Designing a minibinder against a Listeria MarR-type protein

The target is a Listeria protein with a MarR-type helix-turn-helix domain, a fold common among bacterial transcription regulators. The site is a largely helical surface where hydrophobic side chains lie among glutamines and glutamates.

Target sequence: MPTLQQTGDIIKAIVSVNNALSQITKQHESELGVTFHQLAIINTIQFHQGGTLKQVIDQLSLSKSTASTQVDQLVTKGYIKREFSKKDRRETRLTLTTKGIELAQQSIEILPFYQTTQEQLATQSPATIEAITETLTQVLTQLQHLKGAKK

Starting binder, 74 residues: SESPEEAAKKLFRKNYKLFLKRGLEIEAEVMRRRFKRKLEKNKNKSPPERGEILARLARVYALYFALLLKSKKN

Folding the sequences together gives this model.
Amino acid sequence: MPTLQQTGDIIKAIVSVNNALSQITKQHESELGVTFHQLAIINTIQFHQGGTLKQVIDQLSLSKSTASTQVDQLVTKGYIKREFSKKDRRETRLTLTTKGIELAQQSIEILPFYQTTQEQLATQSPATIEAITETLTQVLTQLQHLKGAKK
Amino acid sequence: SESPEEAAKKLFRKNYKLFLKRGLEIEAEVMRRRFKRKLEKNKNKSPPERGEILARLARVYALYFALLLKSKKN
Repeated sequence: MPTLQQTGDIIKAIVSVNNALSQITKQHESELGVTFHQLAIINTIQFHQGGTLKQVIDQLSLSKSTASTQVDQLVTKGYIKREFSKKDRRETRLTLTTKGIELAQQSIEILPFYQTTQEQLATQSPATIEAITETLTQVLTQLQHLKGAKK
Repeated sequence: SESPEEAAKKLFRKNYKLFLKRGLEIEAEVMRRRFKRKLEKNKNKSPPERGEILARLARVYALYFALLLKSKKN
């Protein structure tokens, strides 16, 4: 059983890391041409190769209205296109345009935290990195469960 | 003992072939265009400086490819 201090330290670290990622992305927004949330949507779609609006909402913990608005803006900017299933028009598939794919690739180069994190973790064993990833995934799953439990 | 620039070009070619092998032609072409632009933009830099810039980009594409492969299964 972790101590209350240990639990508090982990939560504080998660919040601090997220705030730092957001601020670094904001510093590069003019070069990127998109906001932090818009970039997160583009990268979610790229790594799921034709994701759905539901996947974007679930992956990023966004409200449906926020996700829909951001996707609309990205379609208007020419980064995303919508494709509707003829069987179910509510199942909207999202794919990146060539412009969107280029931005996704460019973002990994522009934002320093991808390479910095890789370098910082280079001294850790694969088992340690896996354990960190699993623990953070479990924390996210529990937070998503708490969000849904109020329904 | 190959130069950093030649190492970066080797990694780029490896990534490009892997993208094509997986049927990711659009992604491969975007990557090729970006690498080509970076090479031209930095052609007048010193060899060590140019090599480091290209090596960083090649590692970016290796990471990008790894992330793309992981998510394709999901």

All structures and outcomes here are computed, and none has been tested by experiment.

The binder meets the site with two helices. Its helix 2 runs across target Ile101 and Gln105, with basic residues reaching target Glu102 and Glu109. Its helix 3 covers target Gln46, Phe47 and Ile108. Each trial alters the working design, meaning the best so far, and is compared with it. Changes are dropped unless they improve on it.

The first trial is L24N/L67I. Binder Leu24, in a loop, grazes target Gln49, while Leu67 on helix 3 rests against target Phe47. With both changes in place, the binder is predicted to roughly match the working design. The variant cannot be placed reliably on the target, so the tie says little about either position, and neither change is kept.

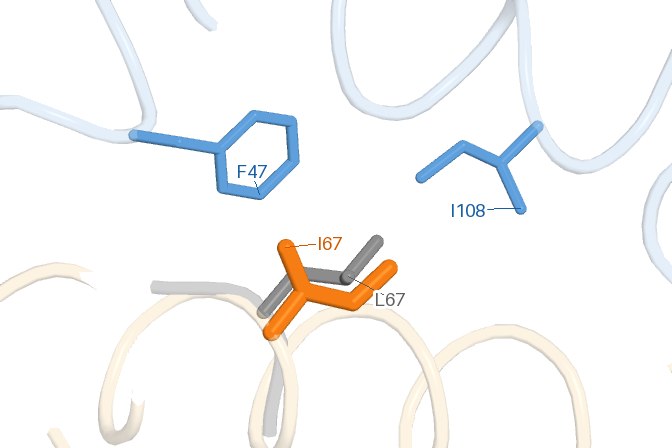
L67I beside target Phe47 and Ile108, with the old side chain gray, the new one orange and target residues blue. Only one of the repeated predictions is pictured each time, with dashes for its possible hydrogen bonds; only those that persist from model to model count as bonds in the text.

L24Q/E27Y pairs another loop change with one on helix 2, where binder Glu27 lies against target Ile101 and hydrogen-bonds through its backbone to target Gln105. The predicted effect on binding is unfavorable. The variant's position is uncertain. A tyrosine ring may be awkward in the glutamate's place, but the loop change could also contribute.

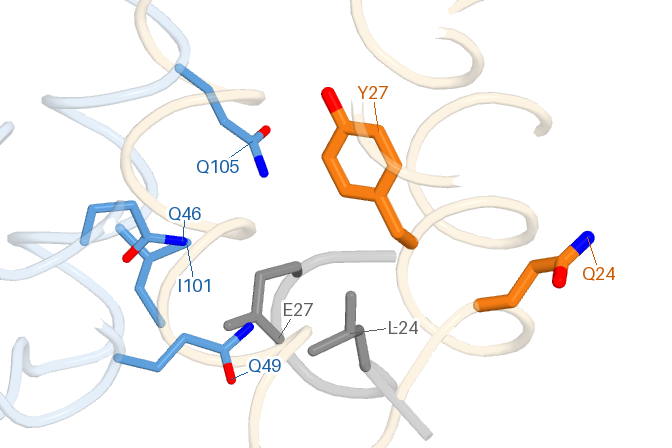
E27Y and L24Q laid onto the earlier design's pose, near target Gln46, Gln49, Ile101 and Gln105.

In R33N/L68I, binder Arg33 on helix 2 only brushes target Thr98 and Glu102, whereas Leu68 on helix 3 sits against target Gln46, Phe47 and Gln49. For predicted binding, the pair is about neutral. No dependable pose emerges, so it is unclear whether isoleucine preserves the leucine's contacts. The starting binder remains the working design.

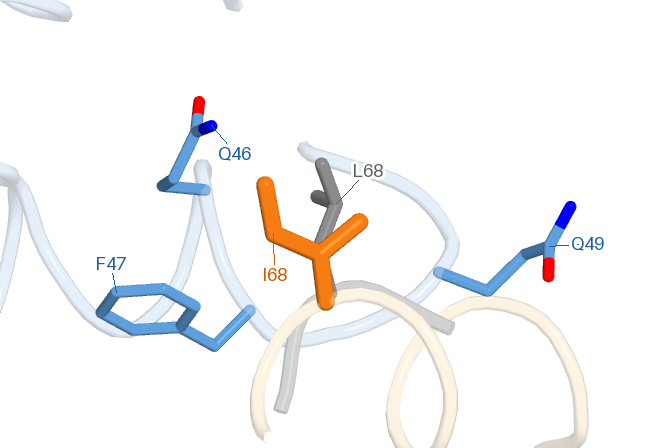
L68I with target Gln46, Phe47 and Gln49.

I26F changes binder Ile26, which leans from helix 2 onto target Ile101. With phenylalanine there, the binder is expected to underperform the working design. Its placement is unreliable, but this lone change suggests that a broad, rigid ring fits poorly beside Ile101, even though both residues are hydrophobic.

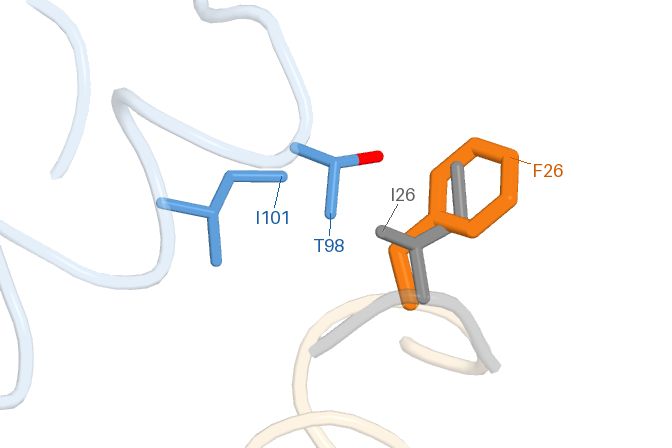
I26F with target Thr98 and Ile101.

M31A shortens binder Met31 on helix 2, whose contact is a hydrogen bond from its backbone to target Gln105. The predicted effect is strongly favorable, and M31A enters the working design. Ala31 keeps the bond, while binder Val60 loses touch with target Gln115. These contacts do not explain the gain. Alanine favors helices, and shedding a long, flexible side chain may let the binder settle more closely.

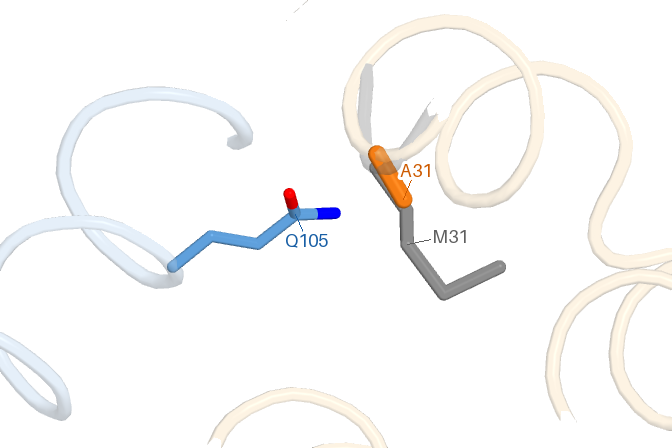
M31A with target Gln105.

S71R lengthens binder Ser71, which touches target Phe47 from the far end of helix 3. For binding, the change is computed to make little difference and is not kept. Arg71 retains that contact and hydrogen-bonds to the backbone of target Gln46, but binder Tyr64 loses contact with target Ala104. The cost of pinning down a flexible arginine may offset its new bond.

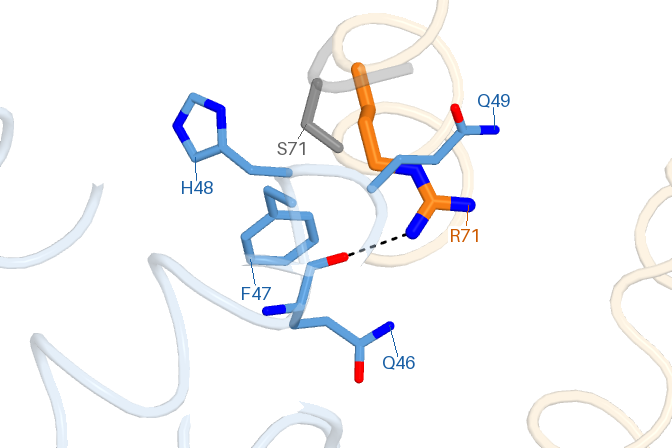
S71R with target Gln46, Phe47, His48 and Gln49.

E27K/L57I reverses the charge of binder Glu27, the neighbor of target Ile101 and Gln105, and alters Leu57 on helix 3, which now just skims target Glu109. With these in place, the binder is predicted to fall short of the working design. Lys27 keeps the old contacts and adds a hydrogen bond to target Gln46, and Ile57 still skims Glu109. However, binder Ile26 parts from target Thr98, and binder Tyr64 from target Ala104. The new bond may come at the expense of fit elsewhere.

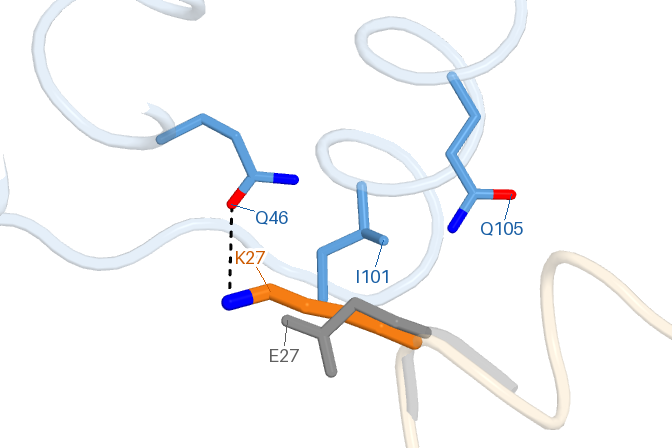
E27K with target Gln46, Ile101 and Gln105.

E27L/L63I puts a hydrophobic residue at binder Glu27, beside target Ile101, and reshapes Leu63, which meets target Ile108 from helix 3. The modelled effect is strongly unfavorable. There is no trustworthy pose to interpret. Leucine might seem a natural partner for Ile101, but it gives up a charge that could matter near the target's glutamines, and this trial cannot separate the two changes.

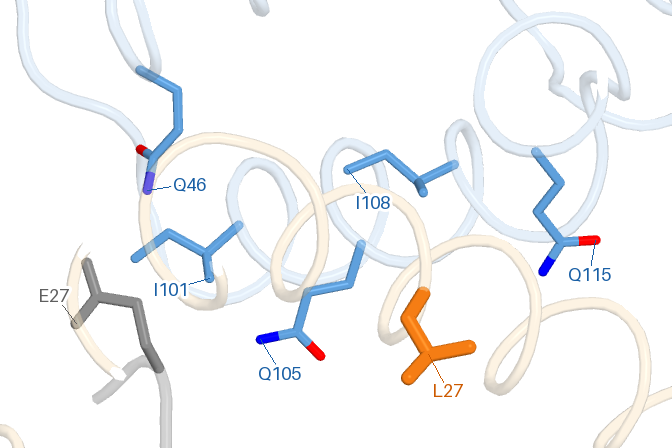
E27L laid onto the earlier design's pose, with target Gln46, Ile101, Gln105, Ile108 and Gln115.

E27F alone replaces binder Glu27, again at its contact with target Ile101 and Gln105. For predicted binding, it is very harmful. The variant has no well-defined placement, but here the loss belongs to position 27. The ring may crowd the site, or the glutamate may help hold the binder in a suitable shape.

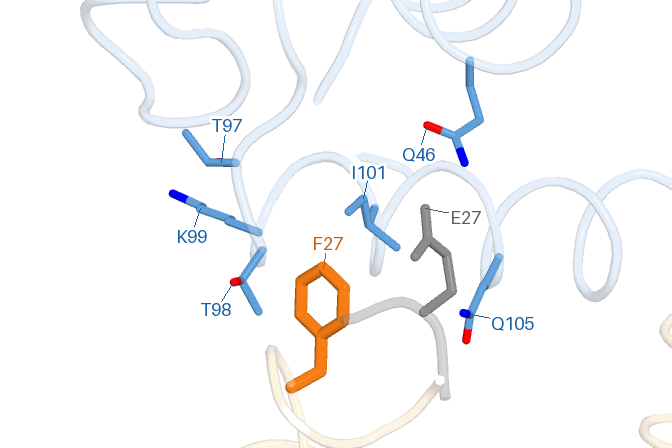
E27F laid onto the earlier design's pose, with target residues including Gln46, Thr98, Ile101 and Gln105.

V60I enlarges binder Val60, which sits on helix 3 against target Ile108 and Glu109. With isoleucine in place, the binder is expected to bind less well than the working design. Ile60 keeps both neighbors, yet binder Ile26 loses target Thr98 and binder Tyr64 loses target Phe47. Space here is probably tight, so that one extra carbon displaces other parts of the interface.

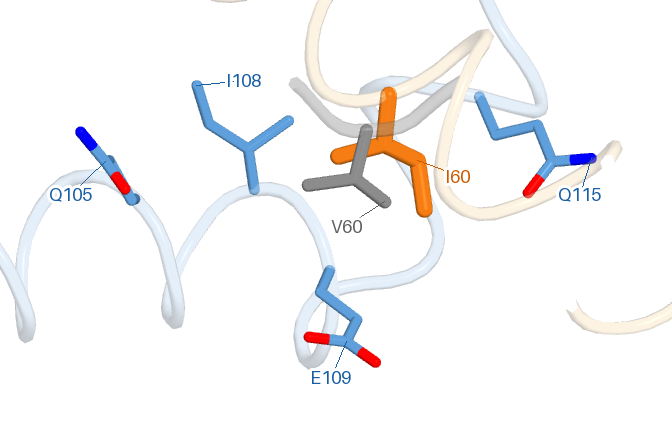
V60I with target Gln105, Ile108, Glu109 and Gln115.

R34A/V60P changes both helices. Binder Arg34 lies along target Gln106 and forms a salt bridge with target Glu109, and binder Val60 contacts target Ile108 and Glu109. The prediction is strongly unfavorable. The variant cannot be positioned with confidence. Proline lacks the backbone NH that a helix needs and may distort helix 3, although alanine also removes the salt bridge.

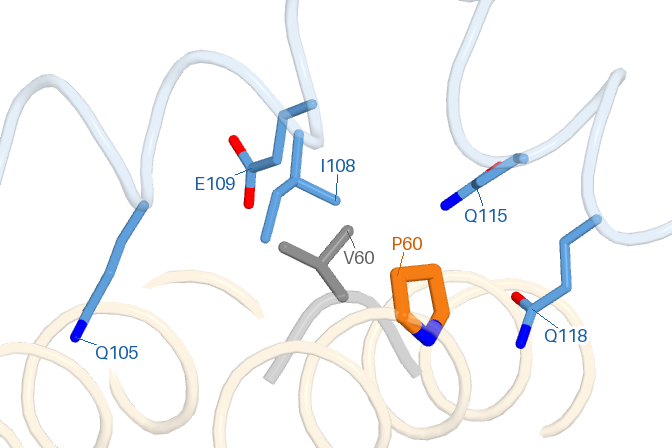
V60P with target Gln105, Ile108, Glu109, Gln115 and Gln118.

R34N/L63I exchanges binder Arg34, with its bridge to target Glu109, for a short amide, and again alters binder Leu63 at target Ile108. For predicted binding, the pair is beneficial, and both changes join M31A in the working design. Asn34 makes only glancing contact with target Glu102, Gln105 and Gln106, and binder Ile26 loses target Thr98. Ile63 keeps Ile108 and also reaches target Tyr114. That wider hydrophobic contact may help, though neither change is isolated. The Arg34 bridge appears dispensable, and the earlier E27L/L63I loss now points more toward E27L.

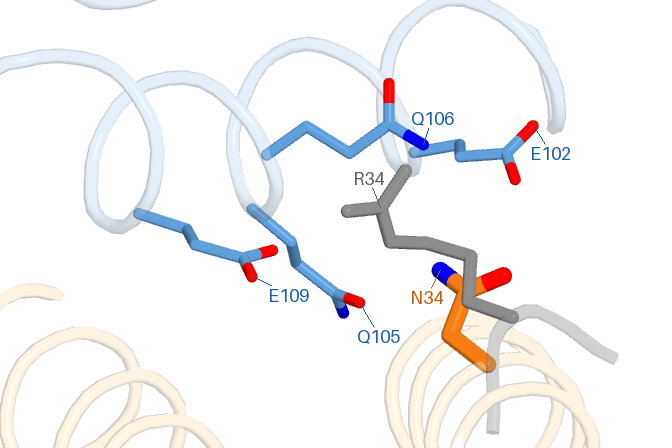
R34N with target Glu102, Gln105, Gln106 and Glu109.

E27A/S71T trims binder Glu27, at target Ile101 and Gln105, and adds a methyl group to binder Ser71, at target Phe47. With both in place, the binder is predicted to trail the working design by a wide margin. Its pose is unresolved. Alanine is unlikely to crowd anything, so if position 27 is responsible, something the glutamate supplies is being missed. Threonine, a poor helix former, may share the blame.

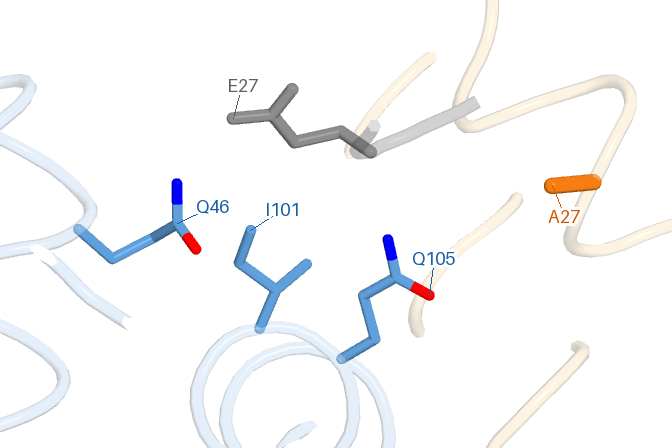
E27A laid onto the earlier design's pose, with target Gln46, Ile101 and Gln105.

E27K/V60G combines a lysine at binder Glu27, next to target Ile101 and Gln105, with removal of the binder Val60 side chain from target Ile108 and Glu109. The computed effect is strongly unfavorable. Lys27 keeps the glutamate's contacts, but Gly60 hardly reaches target Ile108 and Gln115, and binder Ile26 leaves target Ile101. Binder Arg56 gains a backbone hydrogen bond to target Gln115, and binder Leu57 settles against target Glu109, evidently without compensating. Glycine may leave a gap and loosen the helix, while the lysine's share is unknown.

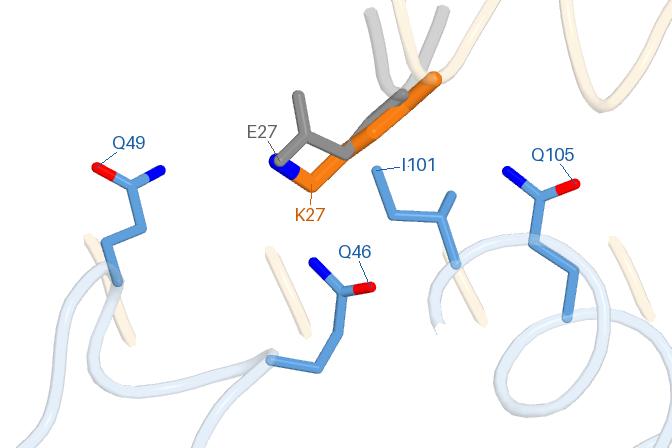
E27K with target Gln46, Gln49, Ile101 and Gln105.

I63W/Y64F alters adjacent residues of helix 3. Binder Ile63 touches target Ile108 and Tyr114, while Tyr64 nestles among target Gln46, Phe47, Gln105 and Ile108 and hydrogen-bonds to Gln46. For modelled binding, the pair is very harmful. Trp63 contacts target Tyr114 and Gln118 but abandons Ile108. Phe64 keeps its neighbors and adds target Ala104, but has no hydroxyl for the hydrogen bond. Either loss could account for the result.

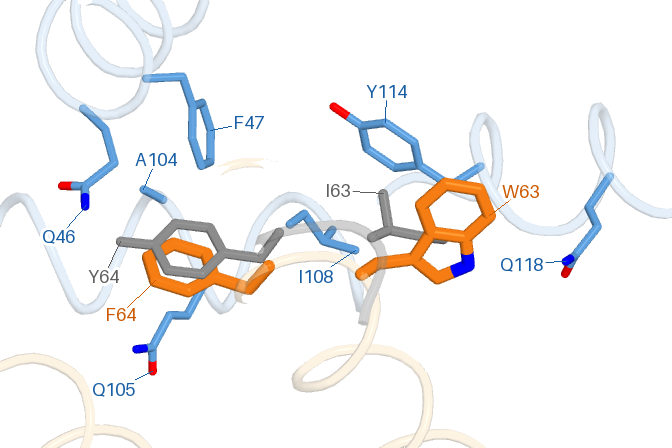
Y64F and I63W with target residues including Gln46, Phe47, Ile108, Tyr114 and Gln118.

N34H/L68Y introduces two rings. Binder Asn34 lightly touches target Glu102, Gln105 and Gln106, and binder Leu68 rests on target Gln46 and Phe47. With these changes, the binder is expected to underperform the working design. His34 hydrogen-bonds to target Glu109, but Tyr68 makes only faint contact with Gln46 and Phe47. The leucine's snug fit may be worth more than the added polar bond.

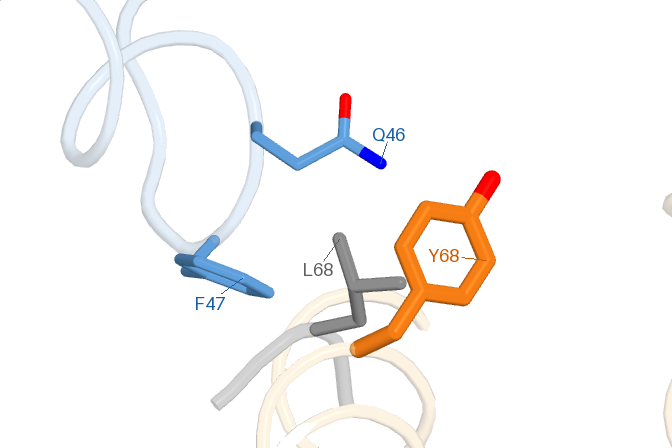
L68Y with target Gln46 and Phe47.

L24E/E27D makes binder Leu24, which now has no steady target contact, acidic, and shortens binder Glu27 at target Ile101 and Gln105. The predicted effect is strongly unfavorable. No reliable pose is available to explain it. Aspartate preserves the charge but has less reach and suits helices less, so charge alone may not suffice at position 27. The loop change could also affect the fold.

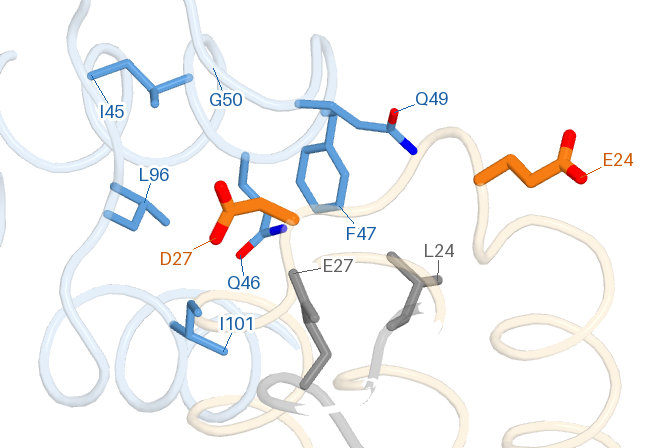
E27D and L24E laid onto the earlier design's pose, with target residues including Gln46, Phe47, Gln49 and Ile101.

I26E/V60A places an acid at binder Ile26, against target Ile101, and shrinks binder Val60, against target Ile108 and Glu109. For predicted binding, the pair is beneficial, and both changes are kept. Glu26 holds on to Ile101 and hydrogen-bonds to target Thr98, while Ala60 retains both of the valine's neighbors. Binder Asn34 gains a hydrogen bond to target Glu102. Binder Arg56 bonds to the backbone of target Glu109 and, through its own backbone, to target Gln115. Alanine may let helix 3 sit closer while glutamate suits a partly polar spot, but the credit cannot be divided.

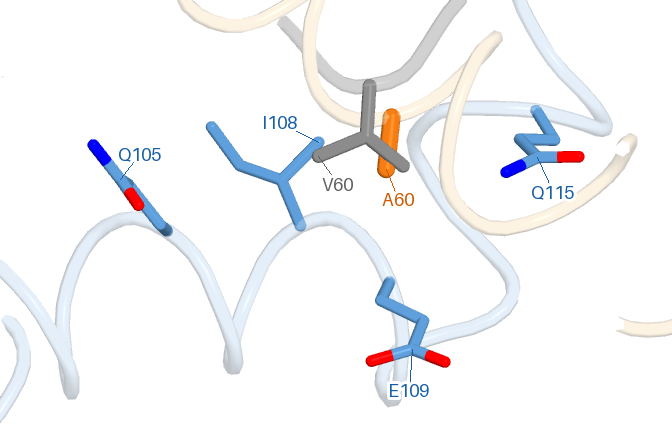
V60A with target Gln105, Ile108, Glu109 and Gln115.

The best design overall carries I26E/M31A/R34N/V60A/L63I. It is predicted to bind far better than the starting binder, with a confidently modelled interface.

Final sequence: SESPEEAAKKLFRKNYKLFLKRGLEEEAEVARRNFKRKLEKNKNKSPPERGEILARLARAYAIYFALLLKSKKN

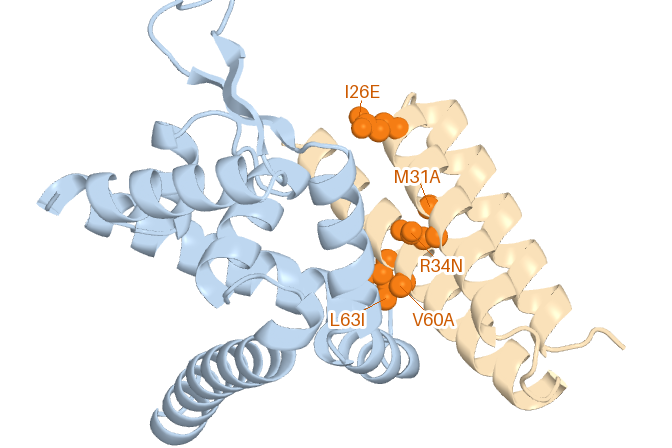
The final complex, with the target pale blue, the binder pale orange and side chains that differ from the start shown as orange spheres.

The predictions favor a helix 3 that fits closely over target Phe47, Ile108 and Tyr114. Binder Tyr64 supplies a ring and a hydrogen bond to target Gln46, surrounded by aliphatic side chains at Ile63, Leu67 and Leu68. Position 60 seems to need a small helix former: alanine features in a predicted gain, isoleucine alone does worse than valine, and variants with glycine or proline do far worse. Binder Arg56 and Arg59 add hydrogen bonds around target Gln115.

On helix 2, the predictions favor alanine at position 31, the clearest gain from a single change, and glutamate at 27, where every variant with a replacement does worse, though only phenylalanine is tested alone. Glu26 and Asn34, each gained as part of a pair, offer polar partners to target Thr98 and Glu102. Binder Val30 covers target Ile101, while Arg37 and Lys38 keep salt bridges to target Glu102 and Glu109. The main things to avoid are aromatic rings at binder positions 26 and 27, probably also at 63 and 68, and new hydrogen bonds that come at the cost of close packing.